# Side-chain changes in a minibinder against a phosphotyrosine protein phosphatase I domain-containing protein

Target sequence: MIDVPTVLFVCVHNAGRSQMAAGLLAKYAGPRIVVRSAGSTPADEVNATVVEITMGCGDACPVFPGKRYLDWDLPDPSGLPVEAVRPIRNEIDARVRTLAEELLG

Starting binder: QPFTPEQWRRLVRLVIEDMSDRSFRAIAARAAWLVRVLAESPEQRREGSRIALEVILEELGPVSPEDRAFAERAFQ

Here is the predicted structure of the unmutated complex.
Amino acid sequence: MIDVPTVLFVCVHNAGRSQMAAGLLAKYAGPRIVVRSAGSTPADEVNATVVEITMGCGDACPVFPGKRYLDWDLPDPSGLPVEAVRPIRNEIDARVRTLAEELLG
Amino acid sequence: QPFTPEQWRRLVRLVIEDMSDRSFRAIAARAAWLVRVLAESPEQRREGSRIALEVILEELGPVSPEDRAFAERAFQ
């Protein structure tokens, strides 16, 4: 049985980047990727999580063998008008499309 | 490509599950912000806002008139 890949987006500073990324990835991948945001998963039960992505926060979870860890260094959208957030959204969109293609290829 | 109604619902449920601050107002404010950022037209923003508020009320239960008014302002 082939497991469906799981992606966890983490942003500890509550800036919204993780939810934006999760929403965009879920849109593109549908049921083919399990998308989660923020760390509700206990460390000893993280076997299903394939990729963990931090969103420019610098905080890192413990690194476990066999899991892929990425840090997307993205601007903080806090306090910006929507027009200034859209370039950040567009960068996230590009990265989640590339990630989806990699995981589903 | 624009979010479909089901994709809006999925996004809002992810917000509800993800937020550390699980208060109605915090969730409504974050969902409203995400709709503004992700919607590509005023029509999409109105549709996303309507769906987001519907899901939040459905999941978090009935709320005070003051909380409802806060959410409506957030989605403006």

No binding measurements were used here, and every structure and outcome is a prediction.

## 1. L34F + R36W

In the binder's second helix, L34 lay against target Q19 and M20, while R36 contacted target V82 and hydrogen-bonded through its backbone to R86. With L34F + R36W, the binder was predicted to bind less strongly, and the starting sequence remained the working design. F34 additionally reached target G16, but W36 lost V82 and binder R30 no longer rested against Q19. The larger rings may have unsettled the helix's fit.

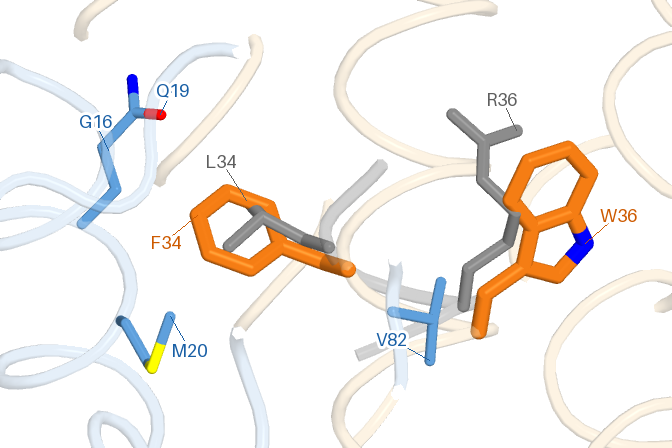
L34F + R36W near target G16, Q19, M20 and V82, with old side chains gray, new ones orange and target residues blue. Throughout, dashed lines are the polar contacts of just the one model drawn; the text goes by what most predictions agree on, which may be fewer bonds.

## 2. R10I + R30K

Binder R10, in the first helix, hydrogen-bonded to the target backbone at A26 and G30. Binder R30 bonded to target Q19 and the N14 backbone. R10I + R30K likely made a looser binder and was dropped. I10 only grazed A26, and K30 kept N14 but lost Q19. Neither replacement has arginine's broad hydrogen-bonding group, which may explain the decline.

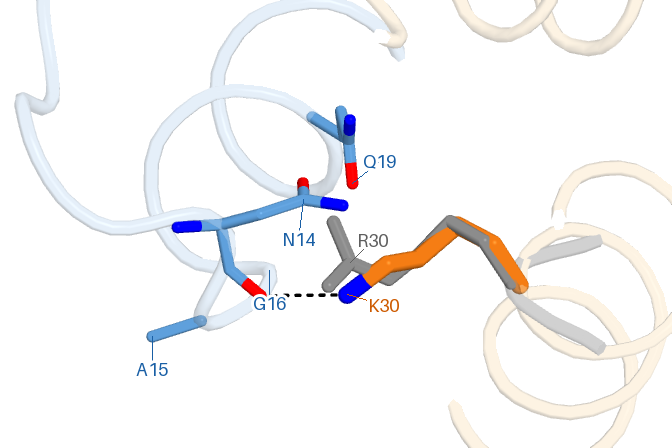
R30K beside target N14, A15, G16 and Q19.

## 3. F3W + V15A

F3, in the binder's N-terminal loop, covered target G23, L24 and K27, while V15 in the first helix scarcely reached target Q19. F3W + V15A was predicted to improve binding and became the working design. W3 covered the same patch, binder A15 settled against Q19 with a backbone hydrogen bond, and binder R10 shifted to the target V35 backbone. A broader ring and a closer approach to Q19 could each have helped.

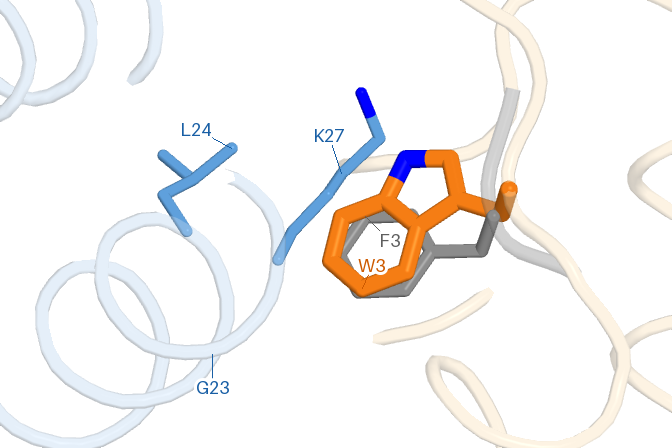
F3W beside target G23, L24 and K27.

## 4. R10D + L34I

Binder R10 now bonded to the target V35 backbone, and L34 still lay against target Q19 and M20. The predicted effect of R10D + L34I was a reduction in binding, so neither was kept. I34 retained leucine's partners, but D10 made no lasting contact and binder R36 lost its bond to target R86. Aspartate cannot donate arginine's hydrogen bonds, and both new residues favor helices less, either of which could have mattered.

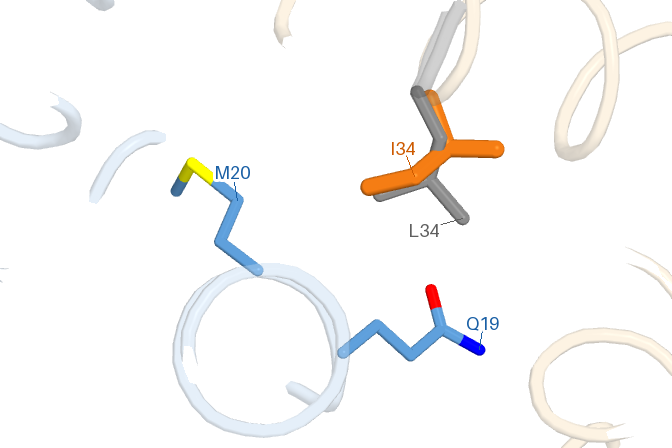
L34I beside target Q19 and M20.

## 5. M19I + R30M

Binder loop residue M19 only brushed target Q19, which binder R30 both touched and hydrogen-bonded. With M19I + R30M, the binder was expected to bind about as strongly, and the working design stood. I19 had no persistent partner, while M30 stayed against Q19 without the bond. This suggested that contact from a long side chain could suffice at position 30.

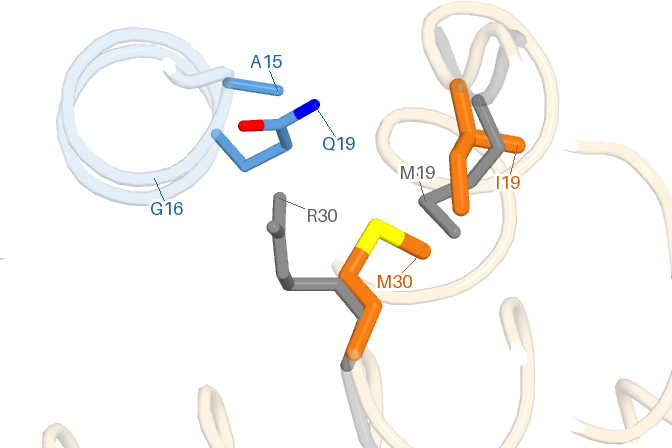
R30M + M19I near target A15, G16 and Q19.

## 6. W3Y + Q7N

Binder W3 spanned target G23, L24 and K27, and Q7 in the first helix leaned on K27 and bonded to its backbone. W3Y + Q7N likely loosened binding and was not retained. Y3 touched only K27, and the shorter N7 lost the backbone bond. Uncovering the nonpolar G23 and L24 patch was a plausible cost, although the changes were not separated.

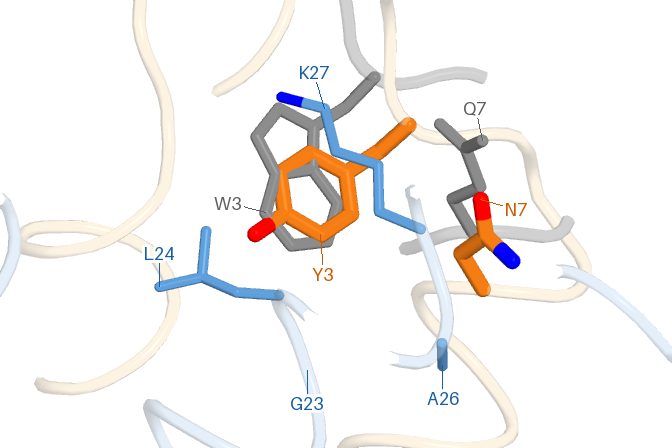
W3Y + Q7N near target G23, L24, A26 and K27.

## 7. Q7D + W33H

Binder Q7 bonded to the target K27 backbone, while W33 in the second helix contacted target G16, M20, P77 and V85. Modelling indicated that Q7D + W33H would compromise binding, and the pair was discarded. D7 stayed against K27 without the bond. H33 merely grazed V85, and binder L34 lost target M20. Histidine was probably too small and polar for this hydrophobic site.

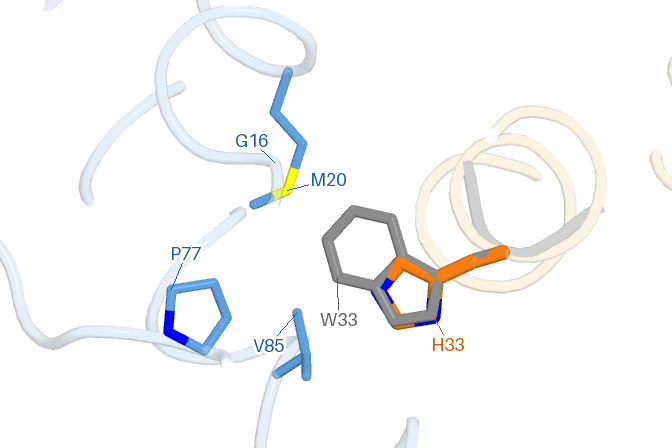
W33H among target G16, M20, P77 and V85.

## 8. R36K + L38I

Binder R36 touched target V82 and made a backbone bond to R86, while L38, late in the second helix, lay against target L24 and R89. The computed effect of R36K + L38I was roughly neutral, leaving the working design unchanged. K36 kept the bond but lost V82. I38 kept both partners and added a backbone bond to R89. These conservative replacements appeared to exchange contacts of similar value.

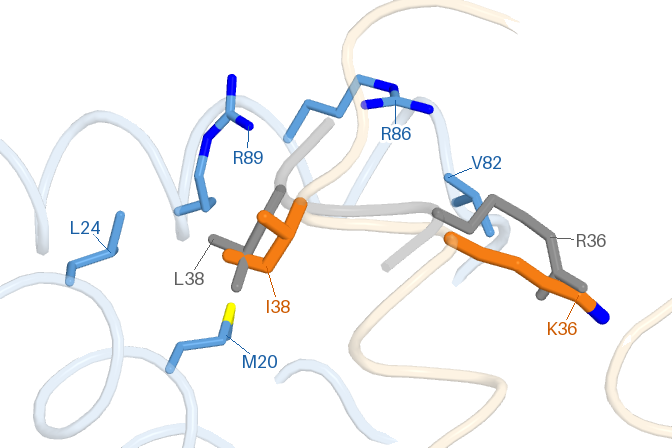
L38I + R36K near target M20, L24, V82, R86 and R89.

## 9. W33I + R36L

Binder W33 bridged target G16, M20, P77 and V85, and binder R36 engaged V82 and R86. With W33I + R36L, the binder was predicted to bind less strongly, and both were set aside. L36 preserved arginine's contacts, whereas I33 held no stable contact. Together with the histidine result, this suggested that position 33 needed tryptophan's size as well as its hydrophobicity.

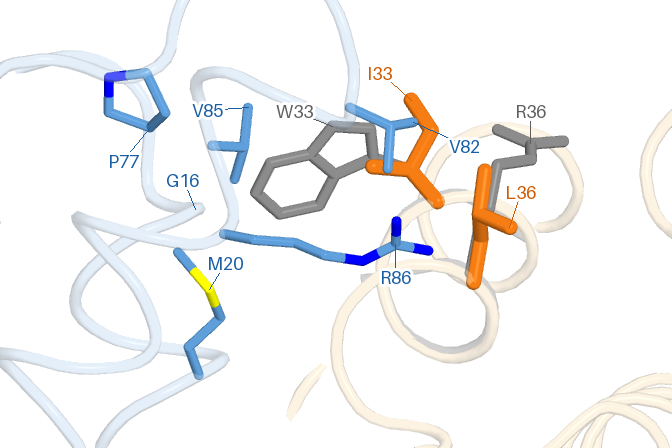
W33I + R36L near target G16, M20, P77, V82, V85 and R86.

## 10. L11Y + A15L

In the binder's first helix, L11 skimmed target Q19 and G23, and A15 touched Q19 and bonded to it through the backbone. L11Y + A15L likely made the binder neither tighter nor looser and was not adopted. Y11 rested on G23 and bonded to the Q19 backbone. However, L15 lost alanine's bond, and binder W3 and L14 lost target L24 and A22, respectively. Gains and losses may have cancelled.

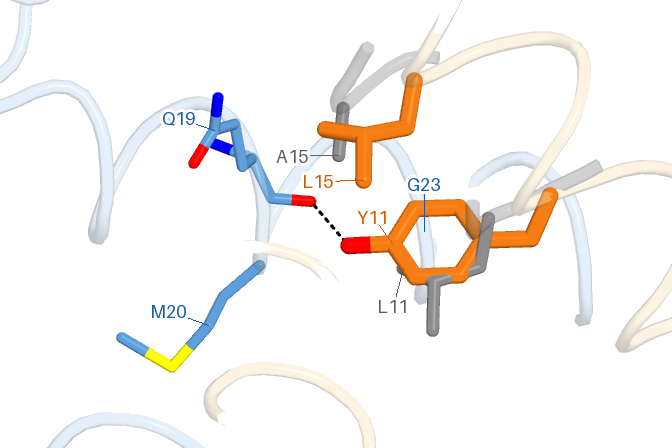
L11Y + A15L near target Q19, M20 and G23.

## 11. L34F + V37L

Binder L34 contacted target Q19 and M20. Binder V37, a helical turn later, sat against target V82, V85 and R89, with a backbone bond to R89. L34F + V37L was predicted to compromise binding severely and was dropped. F34 kept leucine's partners, while L37 touched M20, V85, R86 and R89 and moved its bond to R86. Binder A15 and R30 no longer lay against Q19. Added bulk may have displaced the binder, though the contacts did not explain so large a loss.

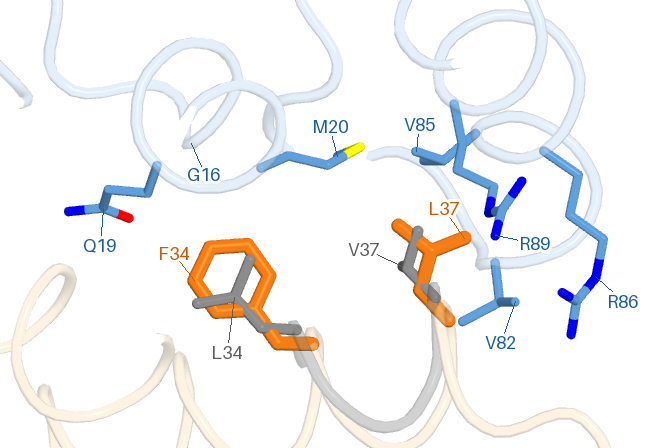
V37L + L34F near target G16, Q19, M20, V82, V85, R86 and R89.

## 12. R36A + V37T

Binder R36 and V37 both touched target V82 and made backbone bonds to R86 and R89, respectively. The predicted effect of R36A + V37T was about neutral, so the working design stayed. A36 kept its bond, and T37 retained V82 and V85 but lost R89. The arginine side chain thus seemed dispensable, and threonine probably fitted because it resembles valine in shape.

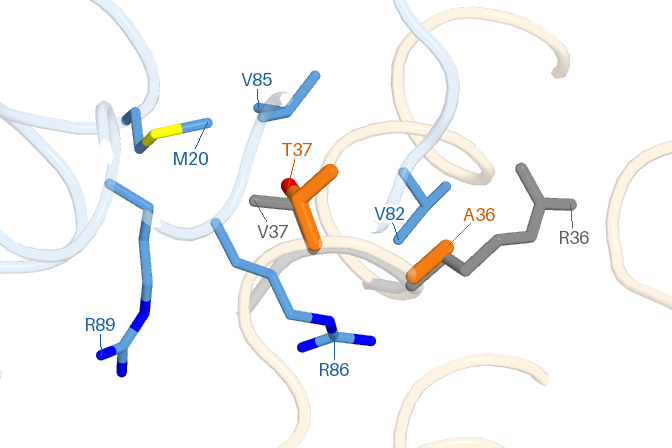
V37T + R36A near target M20, V82, V85, R86 and R89.

## 13. L14N + V37W

L14, in the binder's first helix, contacted target A22 and V35, while binder V37 faced V82, V85 and R89. With L14N + V37W, the binder was expected to bind less strongly, and neither change was kept. N14 lost A22 and hardly reached V35. W37 gained target M20 but no longer lay against R89, although the backbone bond survived. Lost hydrophobic contact at 14 or crowding at 37 could have been responsible.

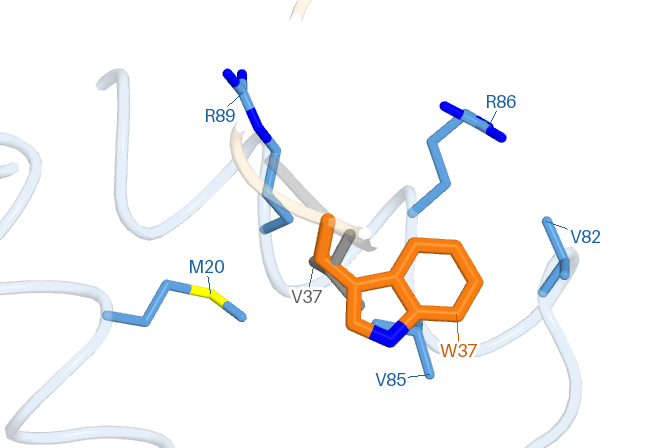
V37W among target M20, V82, V85, R86 and R89.

## 14. Q1S + D18H

The binder's terminal Q1 made a backbone bond to target K27. Binder D18, late in the first helix, hydrogen-bonded to target S18 and S37 and touched Q19. Q1S + D18H likely made a tighter binder and became the working design. S1 added a side-chain bond to K27. H18 gave up S18, kept S37 and Q19, and reached target A15. Serine's hydroxyl and histidine's ring, which offers both surface and hydrogen bonding, may each have contributed.

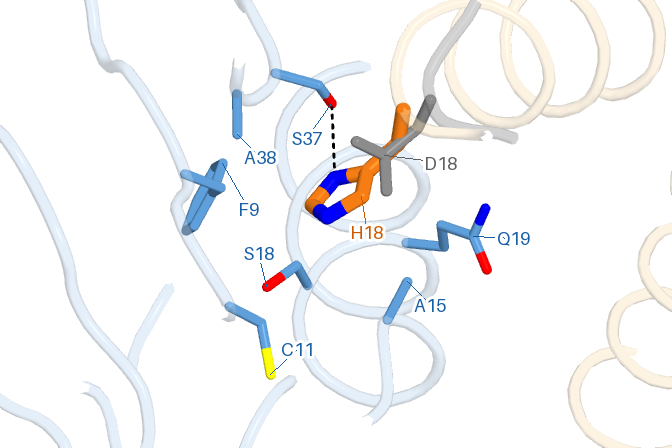
D18H near target A15, S18, Q19, S37 and A38.

## 15. S1W + R36V

Binder S1 bonded to target K27 through both backbone and side chain, and binder R36 engaged target V82 and R86. S1W + R36V was predicted to weaken binding greatly and was discarded. The complex could not be modelled reliably, so contacts offered no explanation. Tryptophan lacks serine's hydroxyl and valine is a poor helix former, but the cause remained uncertain.

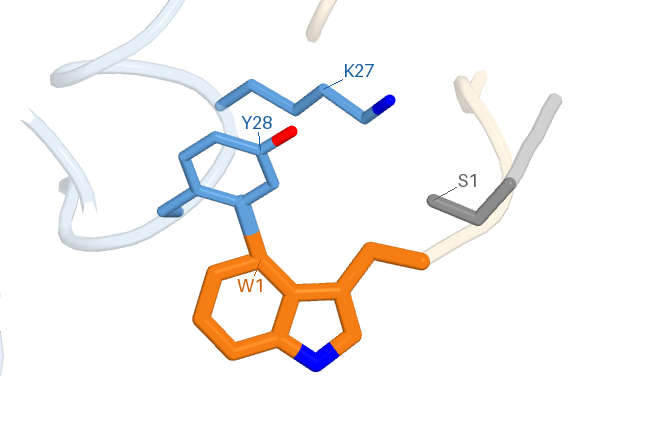
S1W near target K27 and Y28.

## 16. A15Q + R30Y

Binder A15 and R30 both touched and hydrogen-bonded to target Q19. The computed effect of A15Q + R30Y was a reduction in binding, and the working design was retained. Y30 lay against target A15, G16 and Q19 and bonded to the backbone of the first two. However, binder Q15 scarcely met Q19, and binder H18 lost contact with it. A poorer fit around Q19 may have outweighed tyrosine's additions.

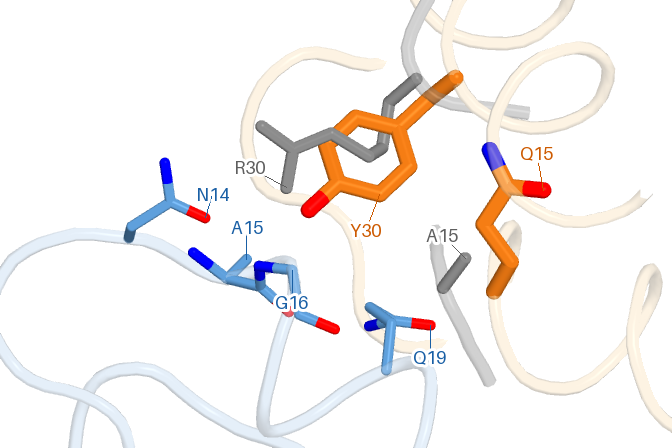
R30Y + A15Q near target N14, A15, G16 and Q19.

## 17. Q7D + R10T

Binder Q7 still bonded to the target K27 backbone, but R10 now only skimmed target A26 and V35. Q7D + R10T was predicted to improve binding and was carried forward. D7 rested against K27 without the bond, T10 grazed A26, and binder E17 gained a backbone bond to target S37. These contacts explained the gain only weakly. Removing an underused positive charge and placing a negative one near K27 may have helped. The result also pointed to W33H as the likelier liability in design 7.

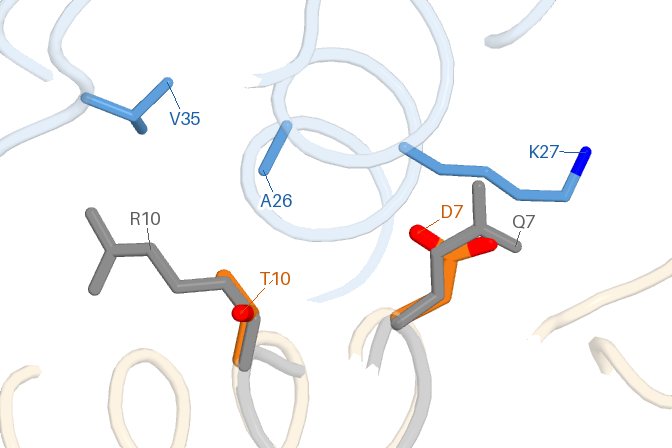
R10T + Q7D near target A26, K27 and V35.

## 18. R22K + A39R

Both positions lay in binder loops, where R22 had no regular target partner and A39 lightly touched target R86 and R89. The predicted effect of R22K + A39R was a reduction in binding, so neither was kept. K22 and R39 remained as peripheral as their predecessors. Binder D7 and E17 gained salt bridges to target K27 and R36, respectively, but E17 lost its bonds to S37 and S40. Repulsion between R39 and the nearby target arginines was a possible cause.

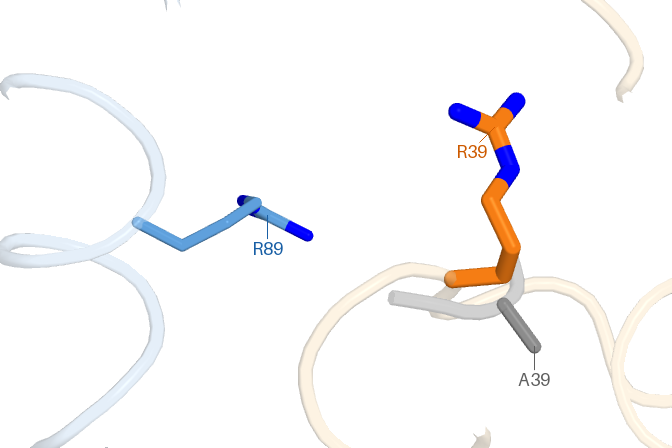
A39R near target R89.

## Final design and interface requirements

Design 17 was the best overall, with a confidently modelled interface and far stronger predicted binding than the start. It carried Q1S + F3W + Q7D + R10T + V15A + D18H.

Final binder: SPWTPEDWRTLVRLAIEHMSDRSFRAIAARAAWLVRVLAESPEQRREGSRIALEVILEELGPVSPEDRAFAERAFQ

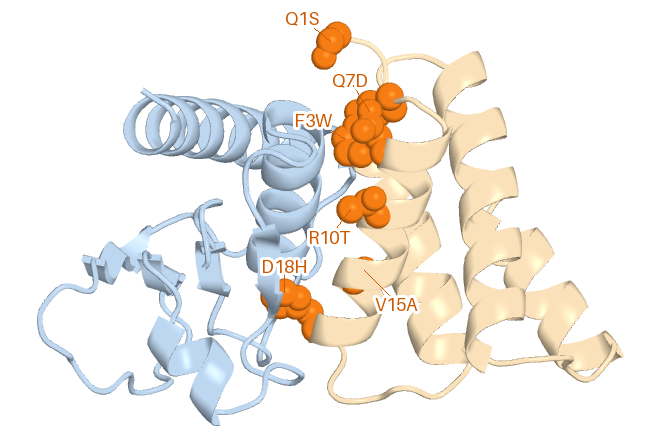
The final complex, with the target pale blue, the binder pale orange and side chains that differ from the start shown as orange spheres.

Because changes came in pairs, preferences at single positions remained inferences. In the binder's second helix, the predictions favored tryptophan at 33 across target G16, M20, P77 and V85, leucine at 34 against Q19 and M20, and a compact branched residue at 37 against V82 and V85. Leucine or isoleucine at 38 suited L24 and R89. Position 36 bonded through its backbone and tolerated lysine or alanine, while position 30 accepted arginine or methionine against target Q19.

Toward the binder's N-terminus, the predictions favored serine at 1, tryptophan at 3 and aspartate at 7 around target K27, with threonine at 10. Leucine at 14 covered target A22 and V35, alanine at 15 approached Q19 closely, and histidine at 18 lay against Q19 and S37.

The predictions argued against shrinking binder W3 or W33, enlarging L34 or V37, making L14 polar, or adding positive charge near target R86 and R89. The most damaging pairs were L34F + V37L and S1W + R36V.